Q: The target is glutaredoxin from Thermobacillus.

Target sequence: MKLYTKTVCPRCLWIKSEVRRSGREVEIVDIDKEESARERLITAGVRTVPALEADGRFWTDPEAMLAKLGGGHG

Starting binder sequence: QSFFERVSERIKELIKERAKKDPDVKDTPETVNLVKGMARTKIENGVGGGDDASDEEVERTAQMILDDYVAVLKQ

Predicted starting complex, target first:
Amino acid sequence: MKLYTKTVCPRCLWIKSEVRRSGREVEIVDIDKEESARERLITAGVRTVPALEADGRFWTDPEAMLAKLGGGHG
Amino acid sequence: QSFFERVSERIKELIKERAKKDPDVKDTPETVNLVKGMARTKIENGVGGGDDASDEEVERTAQMILDDYVAVLKQ
Repeated sequence: MKLYTKTVCPRCLWIKSEVRRSGREVEIVDIDKEESARERLITAGVRTVPALEADGRFWTDPEAMLAKLGGGHG
Repeated sequence: QSFFERVSERIKELIKERAKKDPDVKDTPETVNLVKGMARTKIENGVGGGDDASDEEVERTAQMILDDYVAVLKQ
């Protein structure tokens, strides 16, 4: 899984803390620092961060991202 | 005063205290706004109690959120 973030982003801080608490292995990338990651989101039509890339898809809804980290309880 | 508002006020105080002993934590409006934004998202997603929560629950929630912020900051 890969988490797409920006440098100044309160919601990114939230999801990073959830990733840390989950113990899941998640690659975290800052699209303000990595052009290829920004281009990946543009190509995918993803217009917001945080965005989680999992199972060949992008998830931006908070509940969906939490479900991907914790196994989908709701 | 909502649970979020109570937690936010306590976070502001805790940031001020943490900044005295941790040079990575800055007591600035920017930091306060970032941690409050983080707190809003956590609370919206089920962290903490409701508006009738005890002061102890508010304190515990504020401490946990600040600890999470510091952990992410030092990552």

A: All structures and effects on binding described here are computed predictions, not measurements.

Q: What happens when the binder takes methionine 38 to alanine, asparagine 45 to aspartate and alanine 71 to lysine?

A: The variant is far less likely to bind, by the model, and has no reliable pose. In the starting design, binder Met38 rests against target Leu13 and Trp14, Asn45 against Trp14 and Leu66, and Ala71 against Arg20. Alanine probably leaves a hydrophobic gap, while aspartate brings charge to nonpolar neighbors and lysine could repel the arginine. Any of these might be responsible.

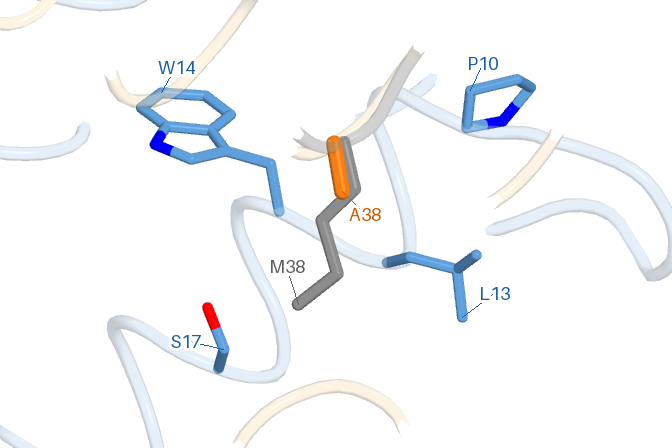
Methionine 38 to alanine on the earlier pose, near target Pro10, Leu13, Trp14 and Ser17, with the old side chain gray, the new one orange and target residues blue. Here and below, any dashes link polar atoms that lie close in one sampled model; the text counts only contacts that most of the models share.

Q: What about lysine 42 to methionine in the second helix, with leucine 73 to methionine in the third?

A: The pair is predicted to be beneficial and becomes the best design so far. Binder Lys42 lies on target Trp14, hydrogen-bonds to Ser17 and forms a salt bridge with Glu18, but sits near the like-charged Arg21. Met42 keeps only the Trp14 contact, so removing repulsion may outweigh losing the polar bonds. Binder Thr41 also gains target Arg11. Position 73 makes no lasting contact either way, though its share cannot be separated.

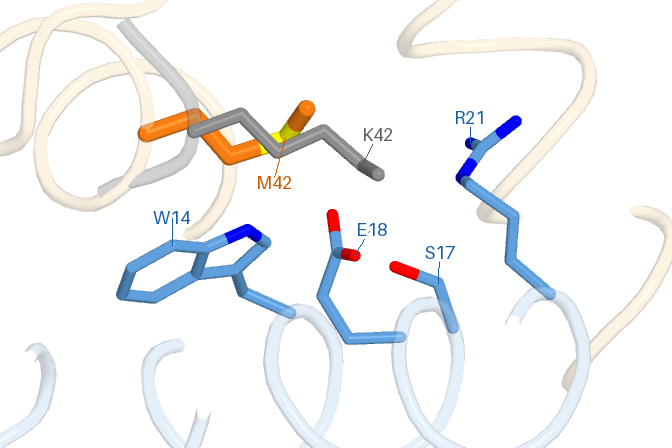
Lysine 42 to methionine, with target Trp14, Ser17, Glu18 and Arg21.

Q: From there, how do methionine 42 to valine, asparagine 45 to glutamate and aspartate 68 to serine fare?

A: They are predicted to be strongly deleterious, and the model cannot place the binder with confidence. Valine has less reach than binder Met42 toward target Trp14, and glutamate adds charge where Asn45 meets target Trp14 and Pro62. Binder Asp68 touches target Ser17 and forms a salt bridge with Arg21, which neutral serine cannot replace.

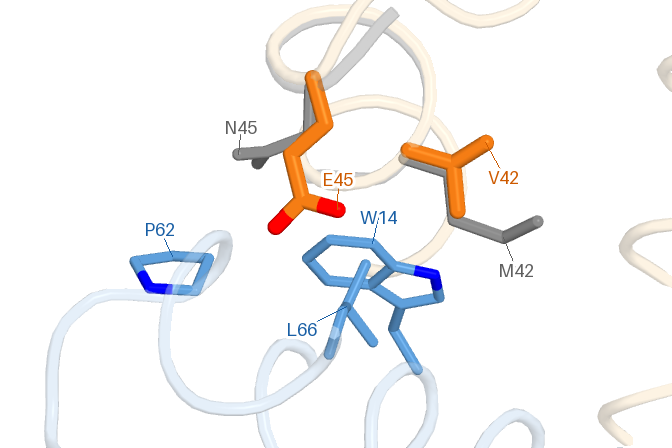
Asparagine 45 to glutamate and methionine 42 to valine on the earlier pose, with target Trp14, Pro62 and Leu66.

Q: And leucine 34 to valine with glycine 37 to tyrosine, both in the second helix?

A: Binding becomes much less likely, by the model, and no dependable pose emerges. Binder Leu34 covers target Pro10 and Leu13, which the shorter valine may struggle to reach. Binder Gly37 only grazes Pro10, and a tyrosine ring might fit poorly there.

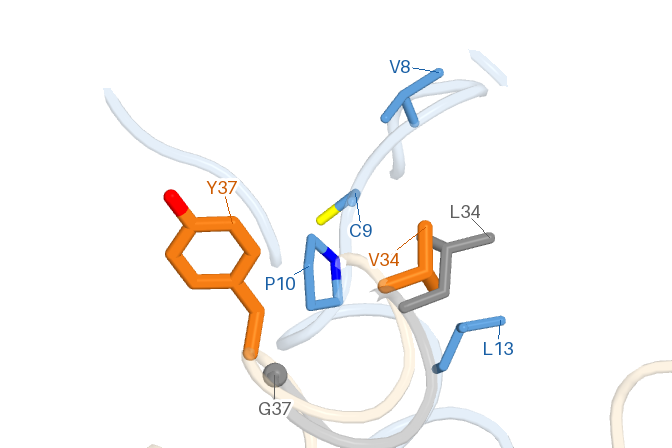
Leucine 34 to valine and glycine 37 to tyrosine, with target Val8, Cys9, Pro10 and Leu13.

Q: What does threonine 41 to isoleucine do on its own?

A: It makes the design more likely to bind, by the model, and is carried forward. Both residues sit against target Arg11 and Trp14 from the second helix. Isoleucine keeps threonine's branched shape but trades the hydroxyl for a larger hydrocarbon group, which probably suits the tryptophan ring and the arginine's nonpolar stem.

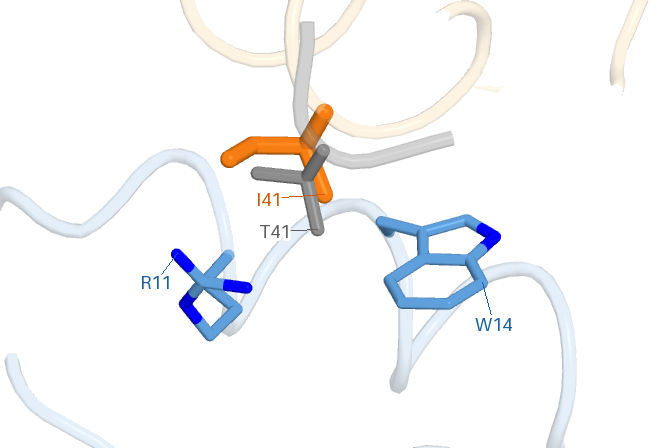
Threonine 41 to isoleucine, with target Arg11 and Trp14.

Q: How about leucine 34 to lysine and aspartate 68 to threonine?

A: The prediction is strongly deleterious, with no trustworthy placement of the binder. Lysine puts a charge where binder Leu34 meets the nonpolar target Pro10 and Leu13. Threonine lacks the negative charge with which binder Asp68, beside target Ser17, pairs with Arg21. Either change could be costly.

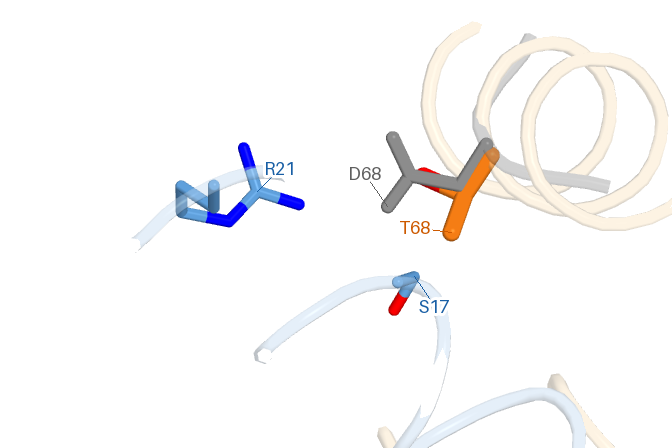
Aspartate 68 to threonine on the earlier pose, with target Ser17 and Arg21.

Q: What follows from leucine 34 to tyrosine, glycine 37 to leucine and glutamine 75 to glutamate?

A: This variant is far less likely to bind, by the model, and its pose is uncertain. Binder positions 34 and 37 both face target Pro10, so enlarging them together may crowd that spot. Gln75, at the binder's tip, only brushes target Arg20 and Ile28, so the effect of charging it is unclear.

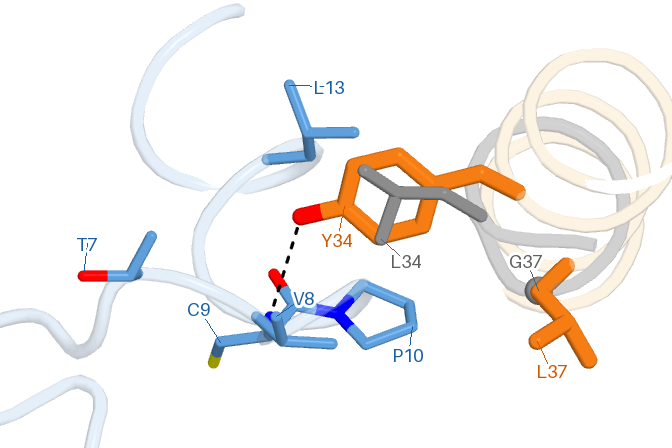
Leucine 34 to tyrosine and glycine 37 to leucine, with target Val8, Cys9, Pro10 and Leu13.

Q: Take glycine 37 to alanine, methionine 38 to valine and asparagine 45 to glutamine. What is the result?

A: These modest-looking mutations are predicted to be highly deleterious, leaving no convincing complex. Valine may be too short to bridge target Leu13 and Trp14 as binder Met38 does, and it is less suited to a helix. The added bulk beside target Pro10 at position 37, or beside Trp14 at position 45, could also matter.

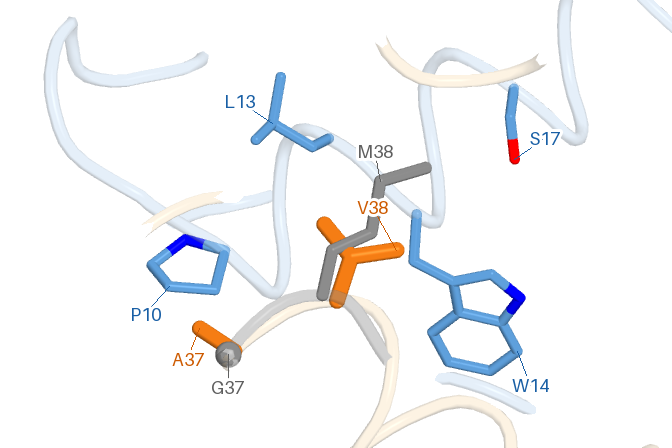
Methionine 38 to valine and glycine 37 to alanine on the earlier pose, with target Pro10, Leu13, Trp14 and Ser17.

Q: And glycine 37 to tyrosine with asparagine 45 to tryptophan?

A: By the model, binding is much less likely, and the binder finds no clear position. Two large rings replace binder Gly37, which skims target Pro10, and Asn45, which leans on target Trp14. They may hold the helix away from the surface, although neither is tested alone.

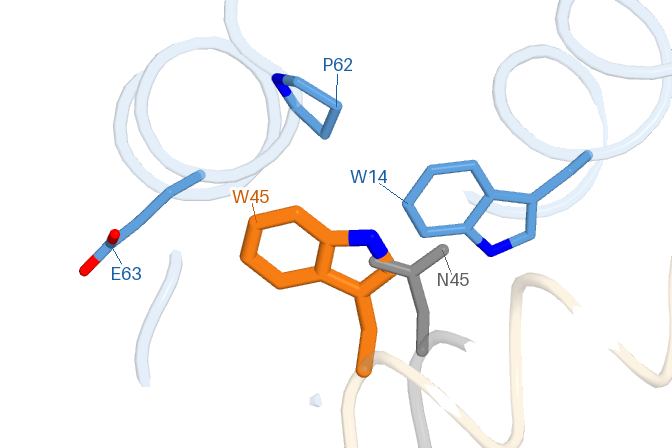
Asparagine 45 to tryptophan, with target Trp14, Pro62 and Glu63.

Q: In the third helix, what do alanine 71 to glutamate and valine 72 to isoleucine give?

A: The variant is predicted to be deleterious and is set aside. Binder Glu71 touches target Arg20 as alanine does, without forming a salt bridge. Ile72 keeps target Lys16 and Ser17 and adds Leu13. Elsewhere, binder Ile41 gains target Pro10, but Met38 loses Trp14. The larger side chains may shift the binder and loosen its hold on that ring.

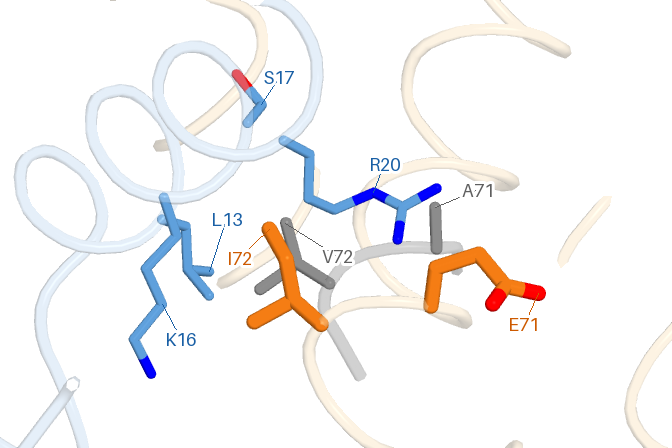
Valine 72 to isoleucine and alanine 71 to glutamate, with target Leu13, Lys16, Ser17 and Arg20.

Q: What about isoleucine 11 to leucine, methionine 38 to phenylalanine and alanine 71 to valine?

A: Together they are predicted to be beneficial, giving a new best design so far. Binder Phe38 keeps methionine's contacts with target Leu13 and Trp14 and adds Ser17; its broad ring plausibly fills that space better. Val71 stays against target Arg20, and position 11, in the first helix, has no stable target contact. Binder Leu34 gains target Val8 and Cys9, and Ile41 gains Pro10, while Asp68 loses Ser17 and its Arg21 salt bridge. The credit belongs to the three mutations as a set.

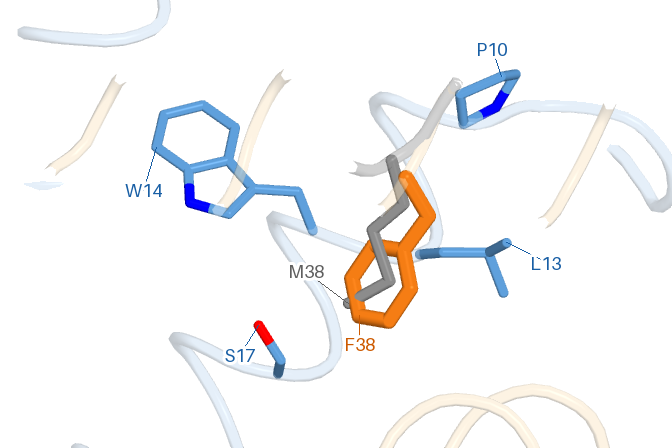
Methionine 38 to phenylalanine, with target Pro10, Leu13, Trp14 and Ser17.

Q: How does serine 8 to alanine in the first helix fare?

A: It is predicted to be neutral, and serine stays. Neither residue makes a lasting contact with the target, and alanine's greater preference for helices brings no evident gain.

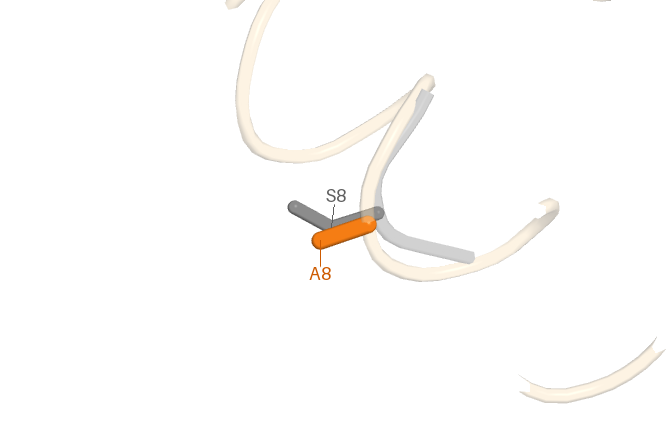
Serine 8 to alanine, with no target residue close enough to draw.

Q: And arginine 18 to glutamine in the first helix, with lysine 36 to leucine in the second?

A: The variant is more likely to bind, by the model, and both mutations are kept. Contacts do not explain this, since neither binder position consistently touches the target before or after. Removing two positive charges might ease the approach to a surface rich in arginine and lysine, or the binder's fold might be steadier, but both ideas are conjecture.

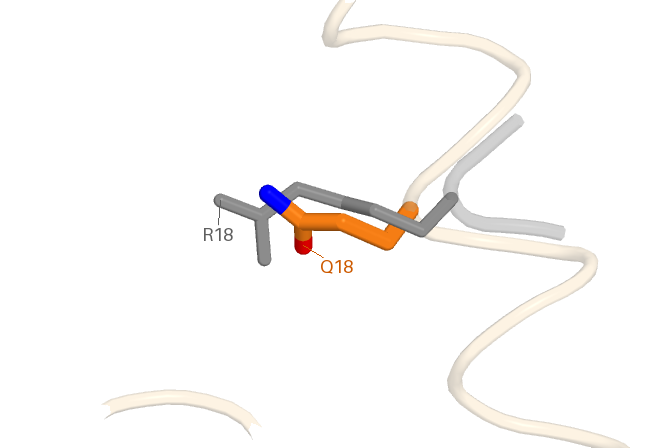
Arginine 18 to glutamine, with no target residue close enough to draw.

Q: What comes of methionine 42 to phenylalanine and asparagine 45 to tryptophan?

A: The predicted effect is strongly deleterious. Binder Met42 by now only grazes target Trp14, Ser17 and Arg21, whereas Phe42 rests on Trp14. Trp45 keeps asparagine's contact with Trp14 and adds target Pro62, Glu63 and Leu66. The contacts offer no clear reason for the decline, and they show that touching more of the target need not improve a prediction.

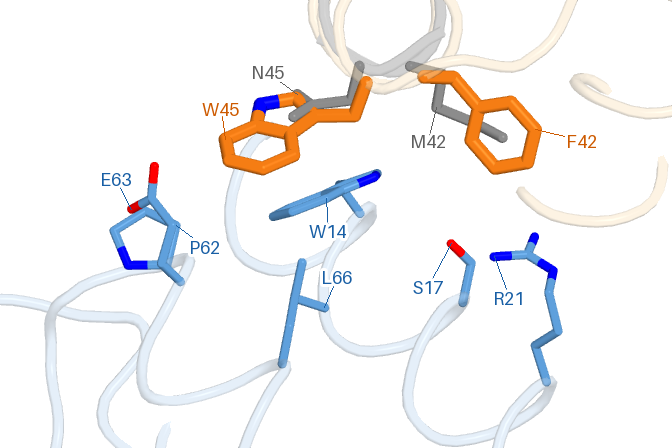
Asparagine 45 to tryptophan and methionine 42 to phenylalanine, with target Trp14, Ser17, Arg21, Pro62, Glu63 and Leu66.

Q: How do leucine 34 to serine, phenylalanine 38 to histidine and asparagine 45 to glutamine turn out?

A: They leave the design far less likely to bind, by the model, with no credible pose. Binder Leu34 spans target Val8, Cys9, Pro10 and Leu13, while Phe38 covers Leu13, Trp14 and Ser17. Smaller, polar replacements probably strip away much of this hydrophobic cover. Glutamine also lengthens binder position 45 beside target Trp14, with an effect that cannot be isolated.

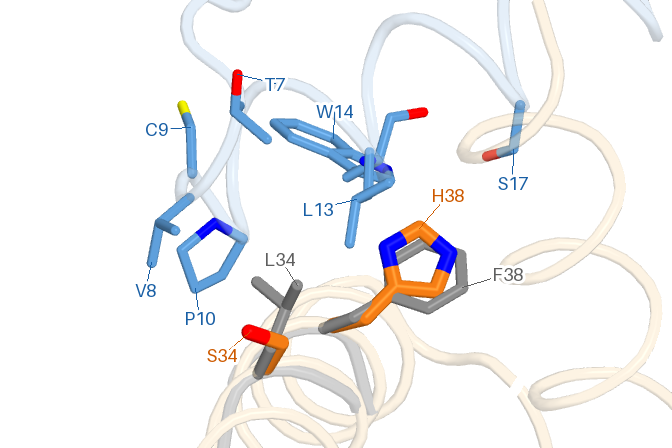
Leucine 34 to serine and phenylalanine 38 to histidine on the earlier pose, with target Val8, Pro10, Leu13 and Trp14.

Q: What about glycine 37 to histidine and glutamine 75 to tryptophan?

A: The outcome is predicted to be about neutral, so the best design so far stands. Binder His37 makes fuller contact with target Pro10 than glycine, so a ring can fit here. Trp75 keeps glutamine's backbone hydrogen bond to target Lys16 and its contact with Ile28, and also lies against Lys16, Val19 and Arg20. Binder Asp68 regains target Ser17, but Val72 loses it, and Leu34 loses Val8 and Cys9. The gains and losses may cancel.

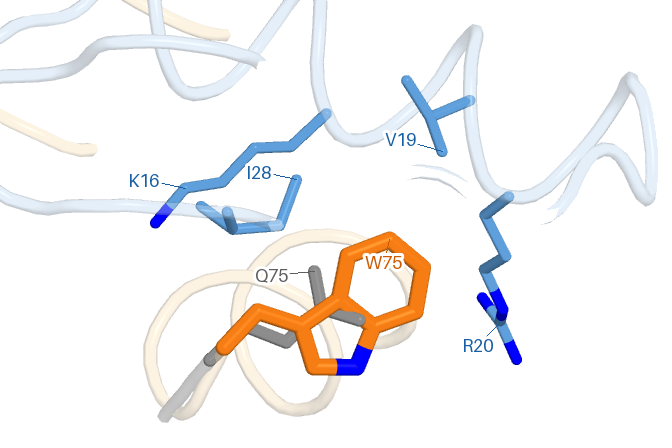
Glutamine 75 to tryptophan, with target Lys16, Val19, Arg20 and Ile28.

Q: And phenylalanine 38 to valine with tyrosine 69 to phenylalanine?

A: This pair is predicted to be highly deleterious, and the model settles on no firm pose. Valine is probably too small to replace binder Phe38 across target Leu13, Trp14 and Ser17, consistent with the other variants that shrink this position. Binder Tyr69 also meets Leu13; phenylalanine keeps its ring, but losing the hydroxyl may still matter.

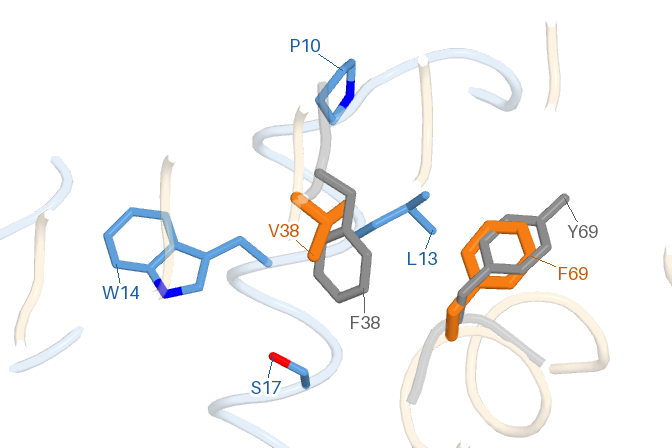
Phenylalanine 38 to valine and tyrosine 69 to phenylalanine, with target Pro10, Leu13, Trp14 and Ser17.

Q: Which design is best overall?

A: The one carrying Leu11, Gln18, Leu36, Phe38, Ile41, Met42, Val71 and Met73. By the model, it is far more likely to bind than the starting design, and its interface is predicted with confidence.

Final sequence: QSFFERVSERLKELIKEQAKKDPDVKDTPETVNLVLGFARIMIENGVGGGDDASDEEVERTAQMILDDYVVVMKQ

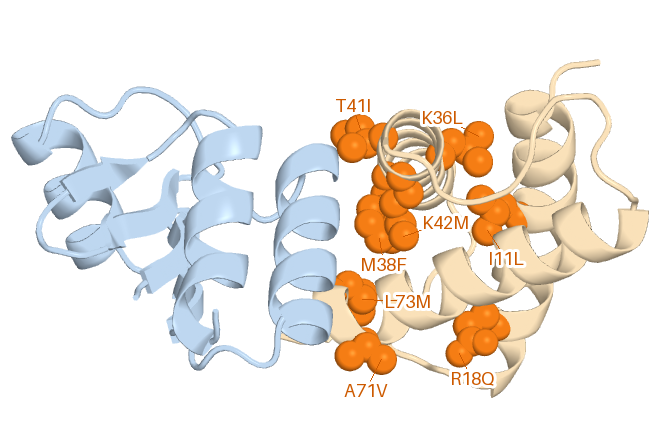
The final complex, with the target pale blue, the binder pale orange and side chains that differ from the start as orange spheres.

Q: What does this target want from a binder?

A: The predictions favor hydrophobic cover over target Pro10, Leu13 and Trp14, supplied mainly by the binder's second helix. That means leucine at 34, a large nonpolar residue such as phenylalanine at 38, and isoleucine at 41, the only gain traced to a single mutation. Uncharged methionine appears to suit position 42, and the compact Asn45 is worth keeping beside target Trp14.

From the third helix, the favored design sets Tyr69 on target Leu13, Val71 on Arg20, and Val72 on Leu13, Lys16 and Ser17. Binder Asp68 pairs with target Arg21 in the final model, though that bridge comes and goes along the way. Binder Gln75 adds a backbone hydrogen bond to target Lys16 and touches Ile28.

The predictions argue against shrinking position 38, making 34 polar, or replacing Asn45 or Asp68, with the caution that these changes always come alongside others. Extra bulk at 37 or 75 brings no predicted gain, even when it adds contacts.